# Mutating a minibinder against a DUF4258 protein

The target was a DUF4258 domain-containing protein from Lichenibacterium minor, possibly just one domain of it. Its site combined a strand bearing two tryptophans, an arginine-rich helix, and a neighboring stretch with exposed aliphatic side chains.

Target sequence: MKERLRMAQANYKTETGVVRSVAANPSCHWIWTRHAREEMRNDQRVIADIQHALTNGHVDLIERKQDDVWRVLGRDLDGKPCGVACAVDEDIPSIKVITTF

Starting minibinder, 90 residues: RRRRRRRREEEEEERRRRRRRIRRLLRKLDDELFKSKENDDGDITESDAAQALLRLYREFIELILRYFTSRQIRRIIDFAIDEVLRRRRQ

This is the structural model for those sequences.
Amino acid sequence: MKERLRMAQANYKTETGVVRSVAANPSCHWIWTRHAREEMRNDQRVIADIQHALTNGHVDLIERKQDDVWRVLGRDLDGKPCGVACAVDEDIPSIKVITTF
Amino acid sequence: RRRRRRRREEEEEERRRRRRRIRRLLRKLDDELFKSKENDDGDITESDAAQALLRLYREFIELILRYFTSRQIRRIIDFAIDEVLRRRRQ
């Protein structure tokens, strides 16, 4: 196993700190796509479940297509695993919730 | 001759009932938010969420008290009150 490559691949600690900080910011602007709202309804999750998962989760994947999409793994308010694909803007600040799992 | 086991079970059942009631209130808040308005892309913005939160503020307060510190709760309440008062003056 390549020790340095493994640590570099697991290093989303900066982005985890960013999403947690932005999600906890009272001035954060939240954007909910239609698809995210449909997924939340199907899984019987509410806004507070998603905000909890983002405030207390960690970034495990970033897809860099046209815009960066961050996958955050956390837990909902019932303690169940909850994944969130979101776009984070630290400057506005804002979080756009694109889909949930 | 105290029934401490039964009191503990009753308290746990009351906590489960409170949690279900809080979750129903949260879903009602979401339903109000998501029914009120979409922009041209079908997205719901935070301003609608803030208004929905303020409409259900009293029912939401128990959840806030359970999960947030006293300082966080004070800031949330102060922000919500200030926002309501500013919108009324407009």

All structures and outcomes here were computed, and real binding may differ. Each mutant was made from the best design so far, called the template, and compared with it. Mutations always refer to the binder.

## The first helix and the following loop

The first mutant combined Leu26Arg, Gly42Gln and Asp43Glu. Leu26 had rested on target Val46 and Ala48, and the Gly42 backbone had hydrogen-bonded to target Arg37. Asp43 had lain against target Ile31 and Thr33 and formed a salt bridge with target Lys96. This binder was predicted to bind less avidly than the template. No reliable pose emerged, but a charge on a nonpolar patch or lost glycine flexibility could have been responsible.

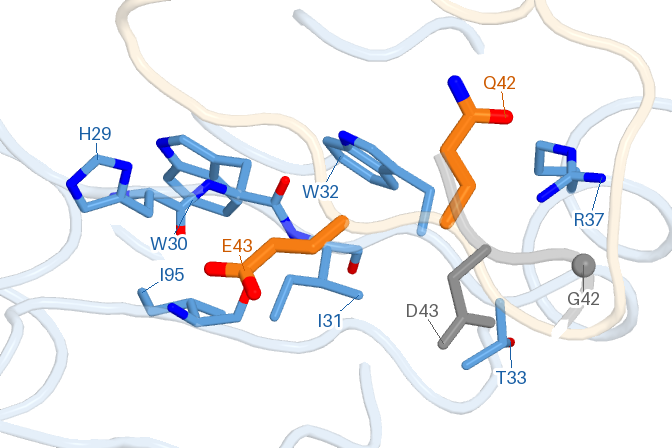
Asp43Glu and Gly42Gln, laid onto the earlier pose near target Ile31, Thr33 and Arg37, with old side chains gray, new ones orange and target residues blue. Each close-up shows one of several predicted models, with close polar atoms joined by dashes; a bond that most other predictions lack is treated as absent in the text.

Leu26Phe, Arg27Thr and Glu38Gln came next. Beside Leu26, Arg27 had grazed target Val46, while Glu38 had formed salt bridges with target Arg34 and Arg37. The mutations left the predicted hold much looser, with no dependable placement. Neutralizing Glu38 removed a charge suited to those arginines, though its share of the loss was unknown.

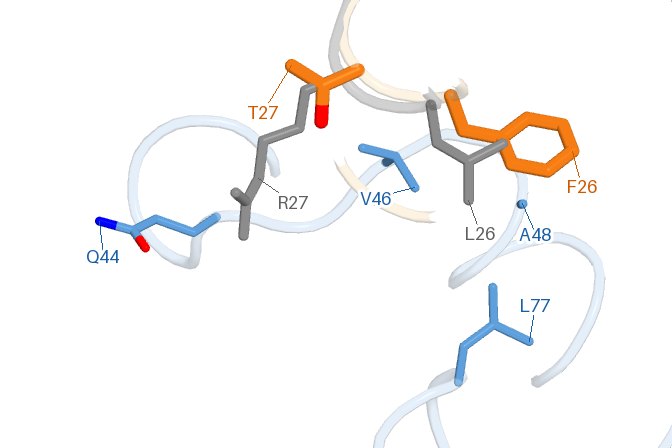
Leu26Phe and Arg27Thr, laid onto the earlier pose near target Gln44, Val46 and Ala48.

Phe34Trp, Gly42Ala and Ile44Leu were made together. Phe34 had nestled among target Trp32, Arg37, Met40 and Ile47. Ile44 had paired backbone to backbone with target Trp32 and, like Gly42, contacted target Arg37. The modelled complex was weaker and its geometry uncertain. Tryptophan may have been too large for the pocket, or the loop may have been distorted.

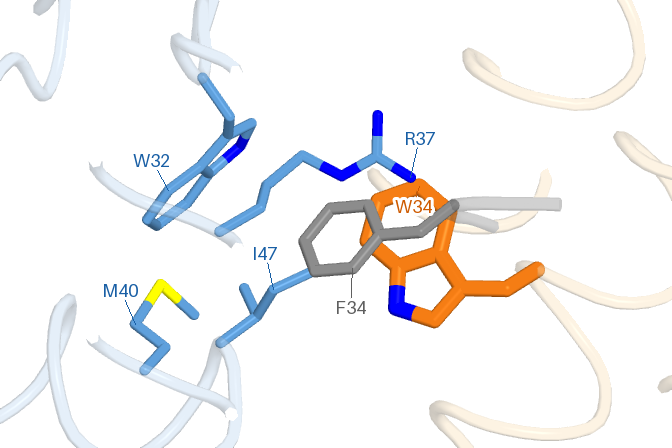
Phe34Trp among target Trp32, Arg37, Met40 and Ile47.

Phe34Thr, Asp43Leu and Ile44Tyr changed the same pocket residue and the loop pair along target Ile31, Trp32 and Thr33. The binder was expected to bind less avidly, and the model could not place it with confidence. Threonine would fill little of the space left by phenylalanine, although either loop mutation could also have mattered.

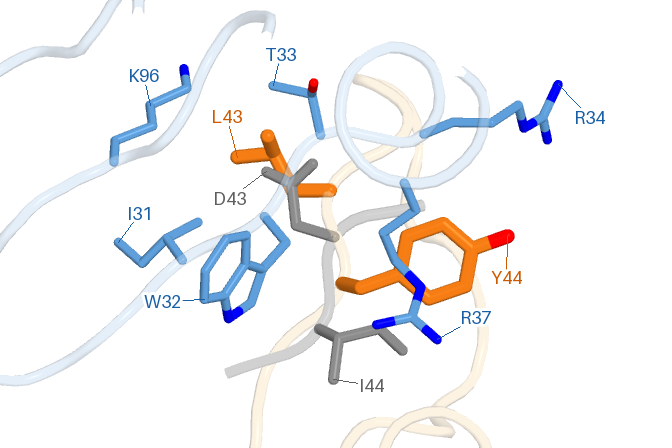
Asp43Leu and Ile44Tyr near target Ile31, Trp32, Thr33 and Lys96.

Another mutant carried Asp30Pro, Ile44Leu and Glu46Tyr. Asp30 had touched target Val46 and Ile47 and hydrogen-bonded to the latter's backbone. Ile44 and Glu46 had made backbone bonds to target Trp32 and Trp30, respectively. The computed hold was looser, without a settled pose. Proline was a plausible cause, since it disrupts helices and cannot replace the aspartate's hydrogen bond.

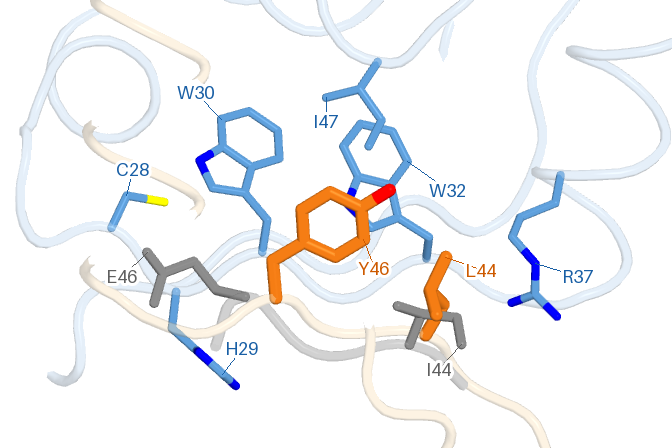
Ile44Leu and Glu46Tyr near target Trp30, Trp32 and Arg37.

## The pocket around target Met40

Arg27Phe and Phe34Tyr altered the light contact with target Val46 and the ring lying against target Met40. The predicted complex was weaker and had no trustworthy arrangement. Tyrosine adds only a hydroxyl, but burying one without a partner can be costly.

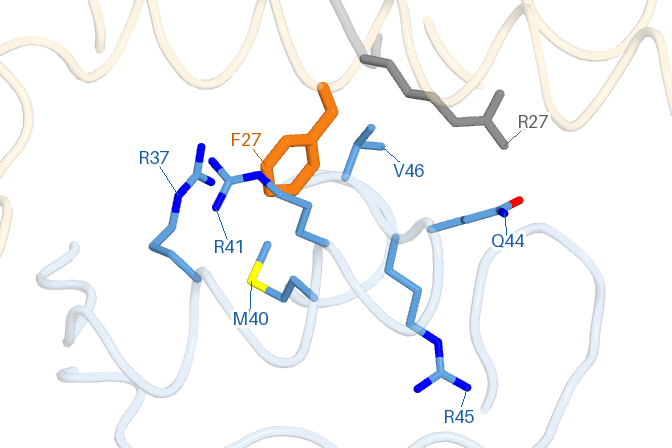
Arg27Phe near target Arg41, Gln44, Arg45 and Val46.

Arg27Glu with Phe34Tyr revisited those two contacts, this time reversing the charge at 27. The binder was predicted to bind far less avidly, again with no clear pose. An acid might have seemed suited to the nearby target arginines, but it did not rescue the tyrosine-bearing design.

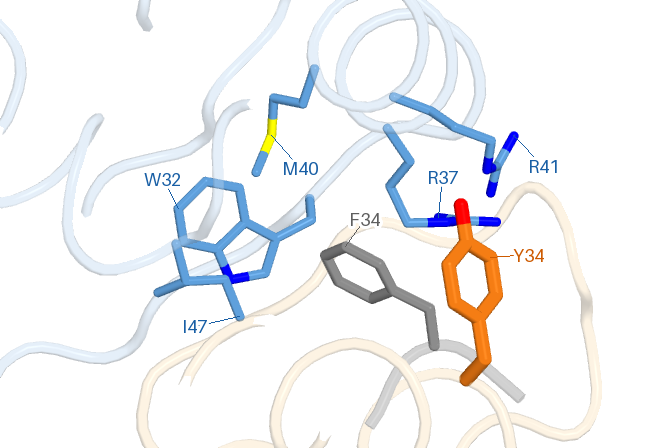
Phe34Tyr, laid onto the earlier pose among target Trp32, Arg37, Met40 and Ile47.

Phe34Tyr was then paired with Asp41Glu, at a loop position that had no lasting target contact. This left the modelled hold looser and the placement unresolved. Because its companion was so conservative, tyrosine became the likeliest shared problem in these three mutants, although it was never tested alone.

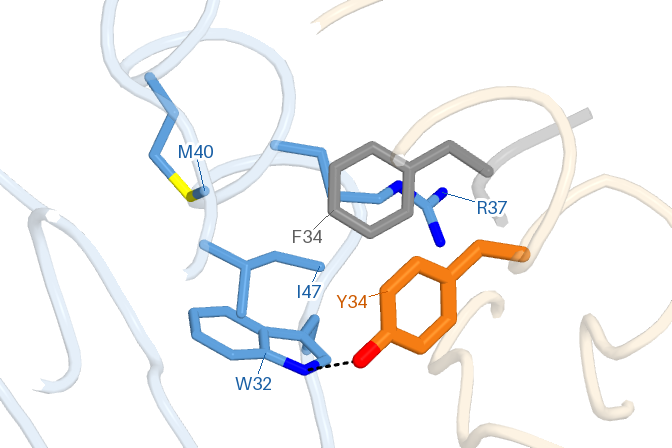
Phe34Tyr beside target Trp32, Arg37, Met40 and Ile47.

## The target strand and the second helix

Glu46Leu replaced a residue that had engaged target Trp30 through its backbone. With this mutation the predicted complex was tighter, and the mutant became the template. Leu46 kept the backbone bond and added packing against target Trp32. Elsewhere, binder Arg58 gained a hydrogen bond to target Thr55, and binder Ile61 met target Leu77. Leucine probably suited the tryptophan's nonpolar face better than a carboxylate had, and may have helped seat the second helix.

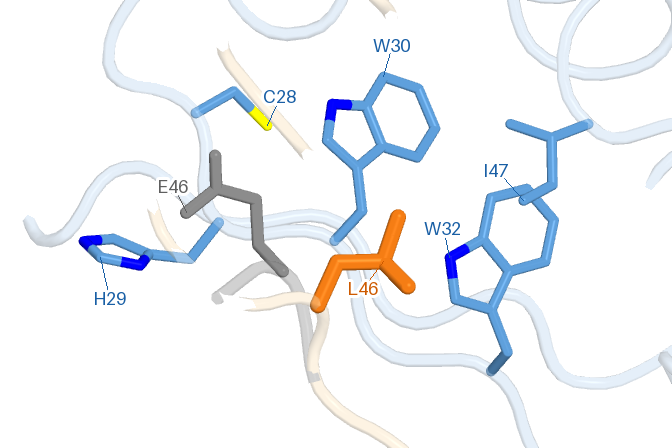
Glu46Leu near target Trp30, Trp32 and Ile47.

Arg55Ile changed a second-helix residue that had leaned on target Pro26 and hydrogen-bonded to its backbone. The binder was expected to bind about as avidly as the template, which was retained. Isoleucine kept the packing but lost the hydrogen bond, suggesting that this bond contributed little.

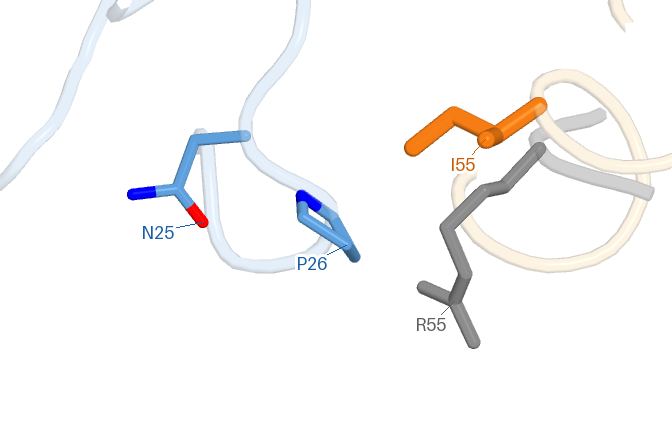
Arg55Ile beside target Asn25 and Pro26.

Asp43Thr and Ile44Val changed the residues contacting target Ile31, Thr33 and Lys96, and target Trp32 and Arg37, respectively. They left the computed hold essentially as it was and were not kept. Thr43 lost the salt bridge but lay along target Ile31, Trp32 and Thr33, while Val44 preserved the isoleucine's contacts. The salt bridge seemed dispensable, though opposing effects could have cancelled.

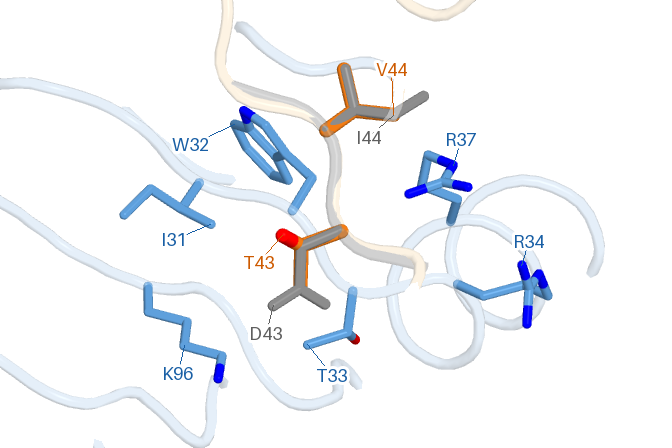
Asp43Thr and Ile44Val along target Ile31, Trp32 and Thr33, near Arg37 and Lys96.

Leu56Ala shortened a second-helix side chain with no persistent target contact. The modelled complex was about the same, and the template stayed. Alanine made no contact either, and apparently supported the helix well enough.

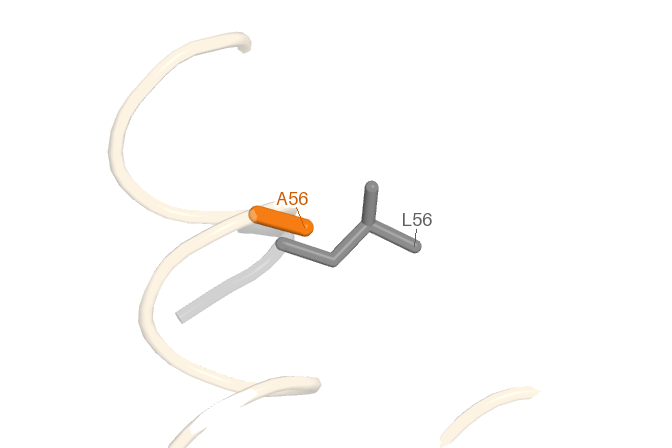
Leu56Ala, with no target residue close enough to be drawn.

## Around target Val46 and Arg37

Arg27Gln was combined with Asp43Thr. In the template, Arg27 had pressed on target Val46, and Asp43 had contacted target Ile31, Thr33 and Lys96. The binder was predicted to bind more avidly, and both mutations were carried forward. Gln27 only brushed target Arg41, Arg45 and Val46, while Thr43 kept the packing without the salt bridge. Binder Glu38, Gly42 and Ile44 all lost their contacts with target Arg37, so added contacts did not explain the gain. Removing a positive charge near target arginines may have helped, but neither mutation was isolated, and earlier replacements of Arg27 had fared poorly in other combinations.

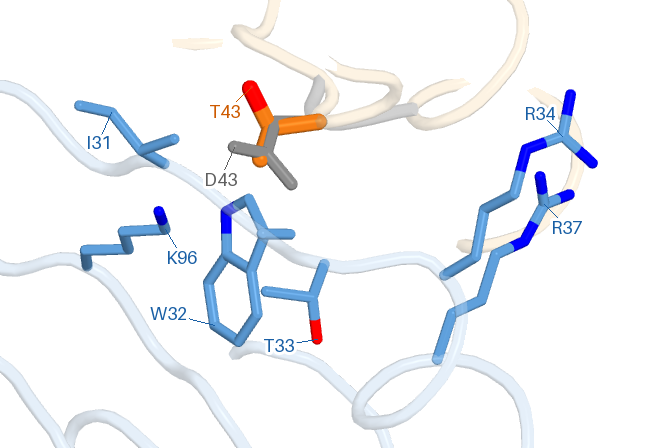
Asp43Thr near target Ile31, Thr33 and Lys96.

Leu26Phe was tested alone, at a position resting on target Val46. It left the predicted hold looser. Phe26 still touched that valine and binder Ile44 regained target Arg37, but binder Phe34 lost contact with target Met40. The larger ring may have shifted the helix and unseated Phe34.

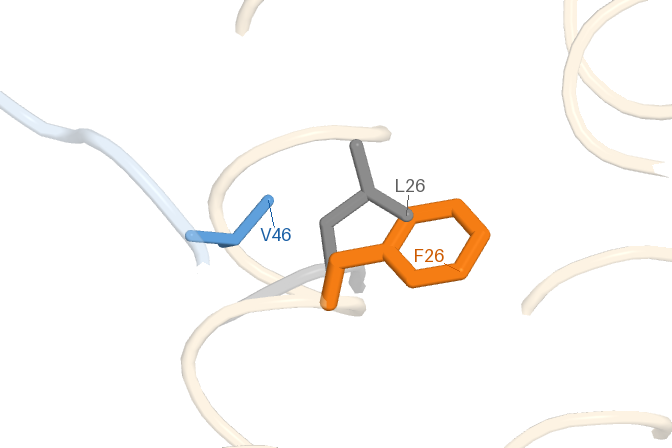
Leu26Phe beside target Val46.

Ile44Val, also alone, trimmed the residue whose backbone paired with target Trp32. The computed complex was weaker. Valine kept that pairing and touched target Arg37, and binder Glu38 recovered its salt bridge to the same arginine. These contacts did not account for the loss. Valine had been tolerated alongside Asp43Thr on an earlier template, so its effect probably depended on context.

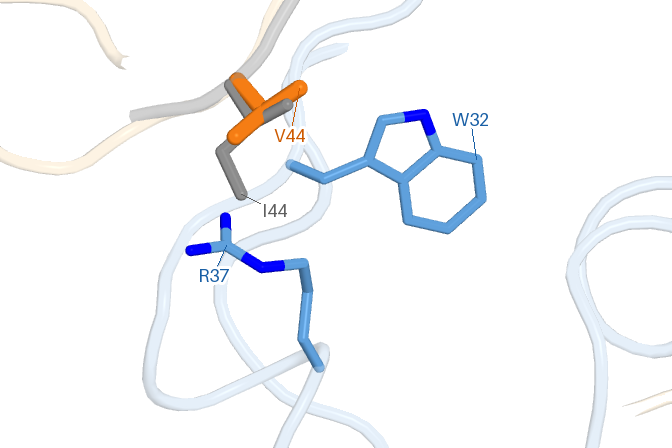
Ile44Val beside target Trp32 and Arg37.

## The pocket and the surrounding scaffold

Arg6Leu, Phe34Val and Glu59Arg changed two residues without stable target contacts, together with the ring among target Trp32, Arg37, Met40 and Ile47. The binder was expected to bind much less avidly, and no credible pose was found. An underfilled pocket was the simplest explanation, though the other mutations could have disturbed the fold.

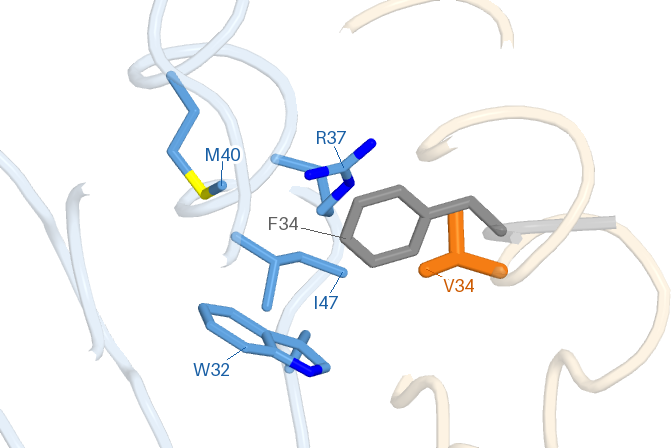
Phe34Val among target Trp32, Arg37, Met40 and Ile47.

Asp48Pro, Phe68Leu and Leu85Glu lay in the second helix, a loop and the third helix, and none of the old residues had consistently touched the target. They left the modelled hold tighter, and this mutant became the template. The new residues made no steady contacts either, so any benefit was presumably indirect. Proline can favor the start of a helix and glutamate suits an exposed surface, but credit could not be assigned.

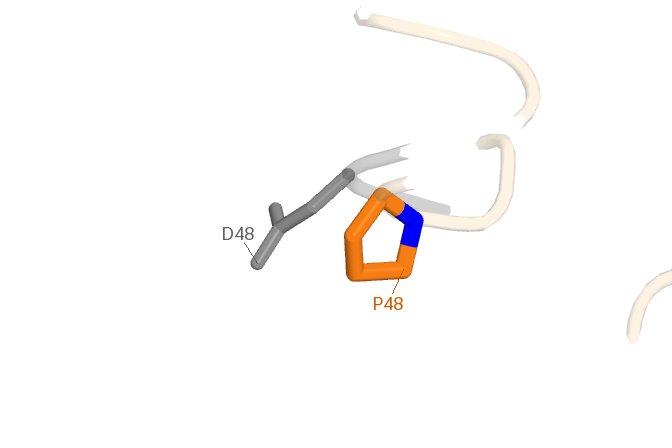
Asp48Pro, with no target residue near enough to be shown.

Leu26Phe, Phe34Val and Ile44Val altered the contact with target Val46, the pocket residue and the partner of target Trp32. The predicted complex was far weaker, with no reliable pose. Two of these mutations had already been unfavorable alone, and shrinking the pocket residue probably compounded the damage.

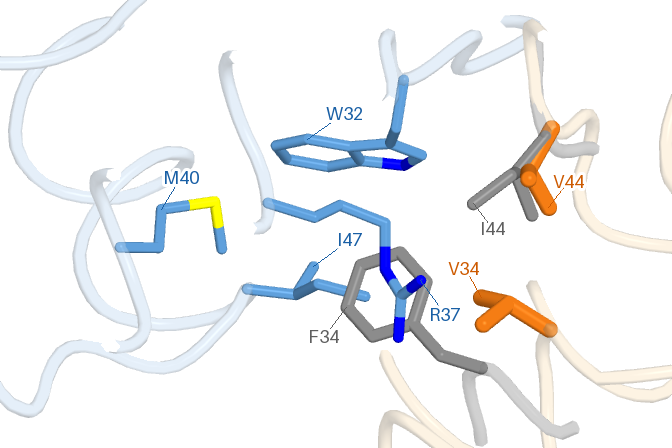
Phe34Val and Ile44Val near target Trp32, Arg37, Met40 and Ile47.

Leu26Phe and Phe34Val changed the same two helix contacts while keeping Ile44. The binder was again predicted to bind far less avidly and could not be firmly placed, so Ile44Val was not needed for a large loss. Leu26Phe alone had cost less on the previous template, which pointed toward Phe34Val as a major contributor.

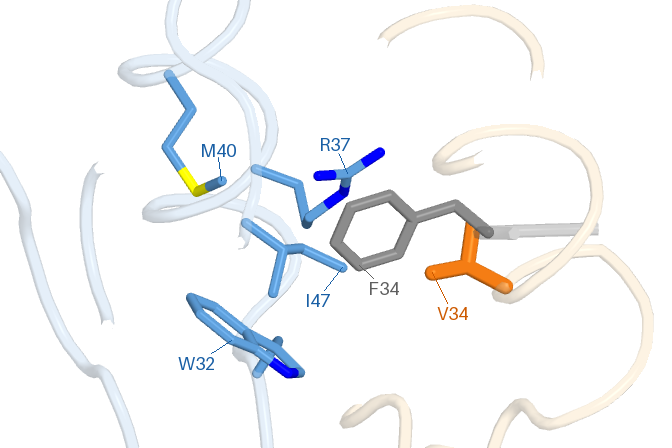
Phe34Val beside target Trp32, Arg37, Met40 and Ile47.

## The resulting interface

The best design carried Arg27Gln, Asp43Thr, Glu46Leu, Asp48Pro, Phe68Leu and Leu85Glu. It was predicted to bind far better than the starting binder, with a confidently modelled interface.

Final sequence: RRRRRRRREEEEEERRRRRRRIRRLLQKLDDELFKSKENDDGTITLSPAAQALLRLYREFIELILRYLTSRQIRRIIDFAIDEVERRRRQ

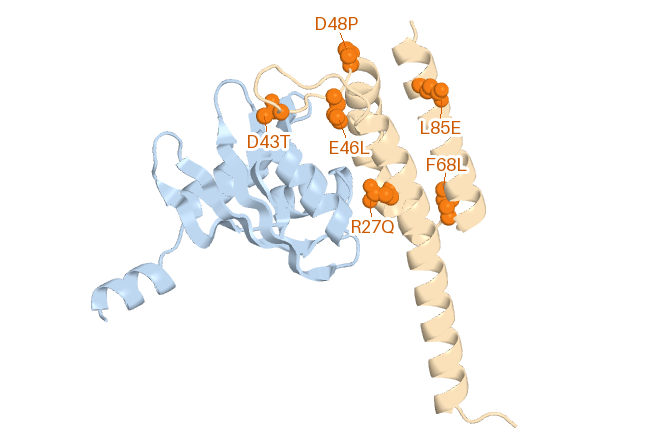
The whole final complex, with the target pale blue, the binder pale orange and side chains that differ from the start as orange spheres.

The predictions favored a nonpolar center, with binder Phe34 among target Trp32, Arg37, Met40 and Ile47, and Leu26 on target Val46. Binder Leu33 and Leu54 also covered target Ile47, and Asp30 hydrogen-bonded to its backbone. Along the target strand, they favored isoleucine at binder 44, pairing with target Trp32, and accepted threonine at 43. Leucine was preferred to glutamate at binder 46, although it was not among the final model's steady contacts.

Polar residues framed this center. Binder Arg23 formed salt bridges with target Asp49 and Asp78, binder Asp31 with target Arg41, and binder Glu38 with target Arg34. Binder Arg58 hydrogen-bonded to target Gln51, Thr55 and the Ala23 backbone. These were modelled contacts whose individual worth was untested.

The predictions argued against phenylalanine at binder 26, valine at 44 in the later setting, and any of the replacements tried for Phe34. Tryptophan, tyrosine, threonine and valine at 34 all accompanied predicted losses, though always alongside other mutations. Overall, the predictions favored preserving the fit of this center and varying its edges and the supporting scaffold.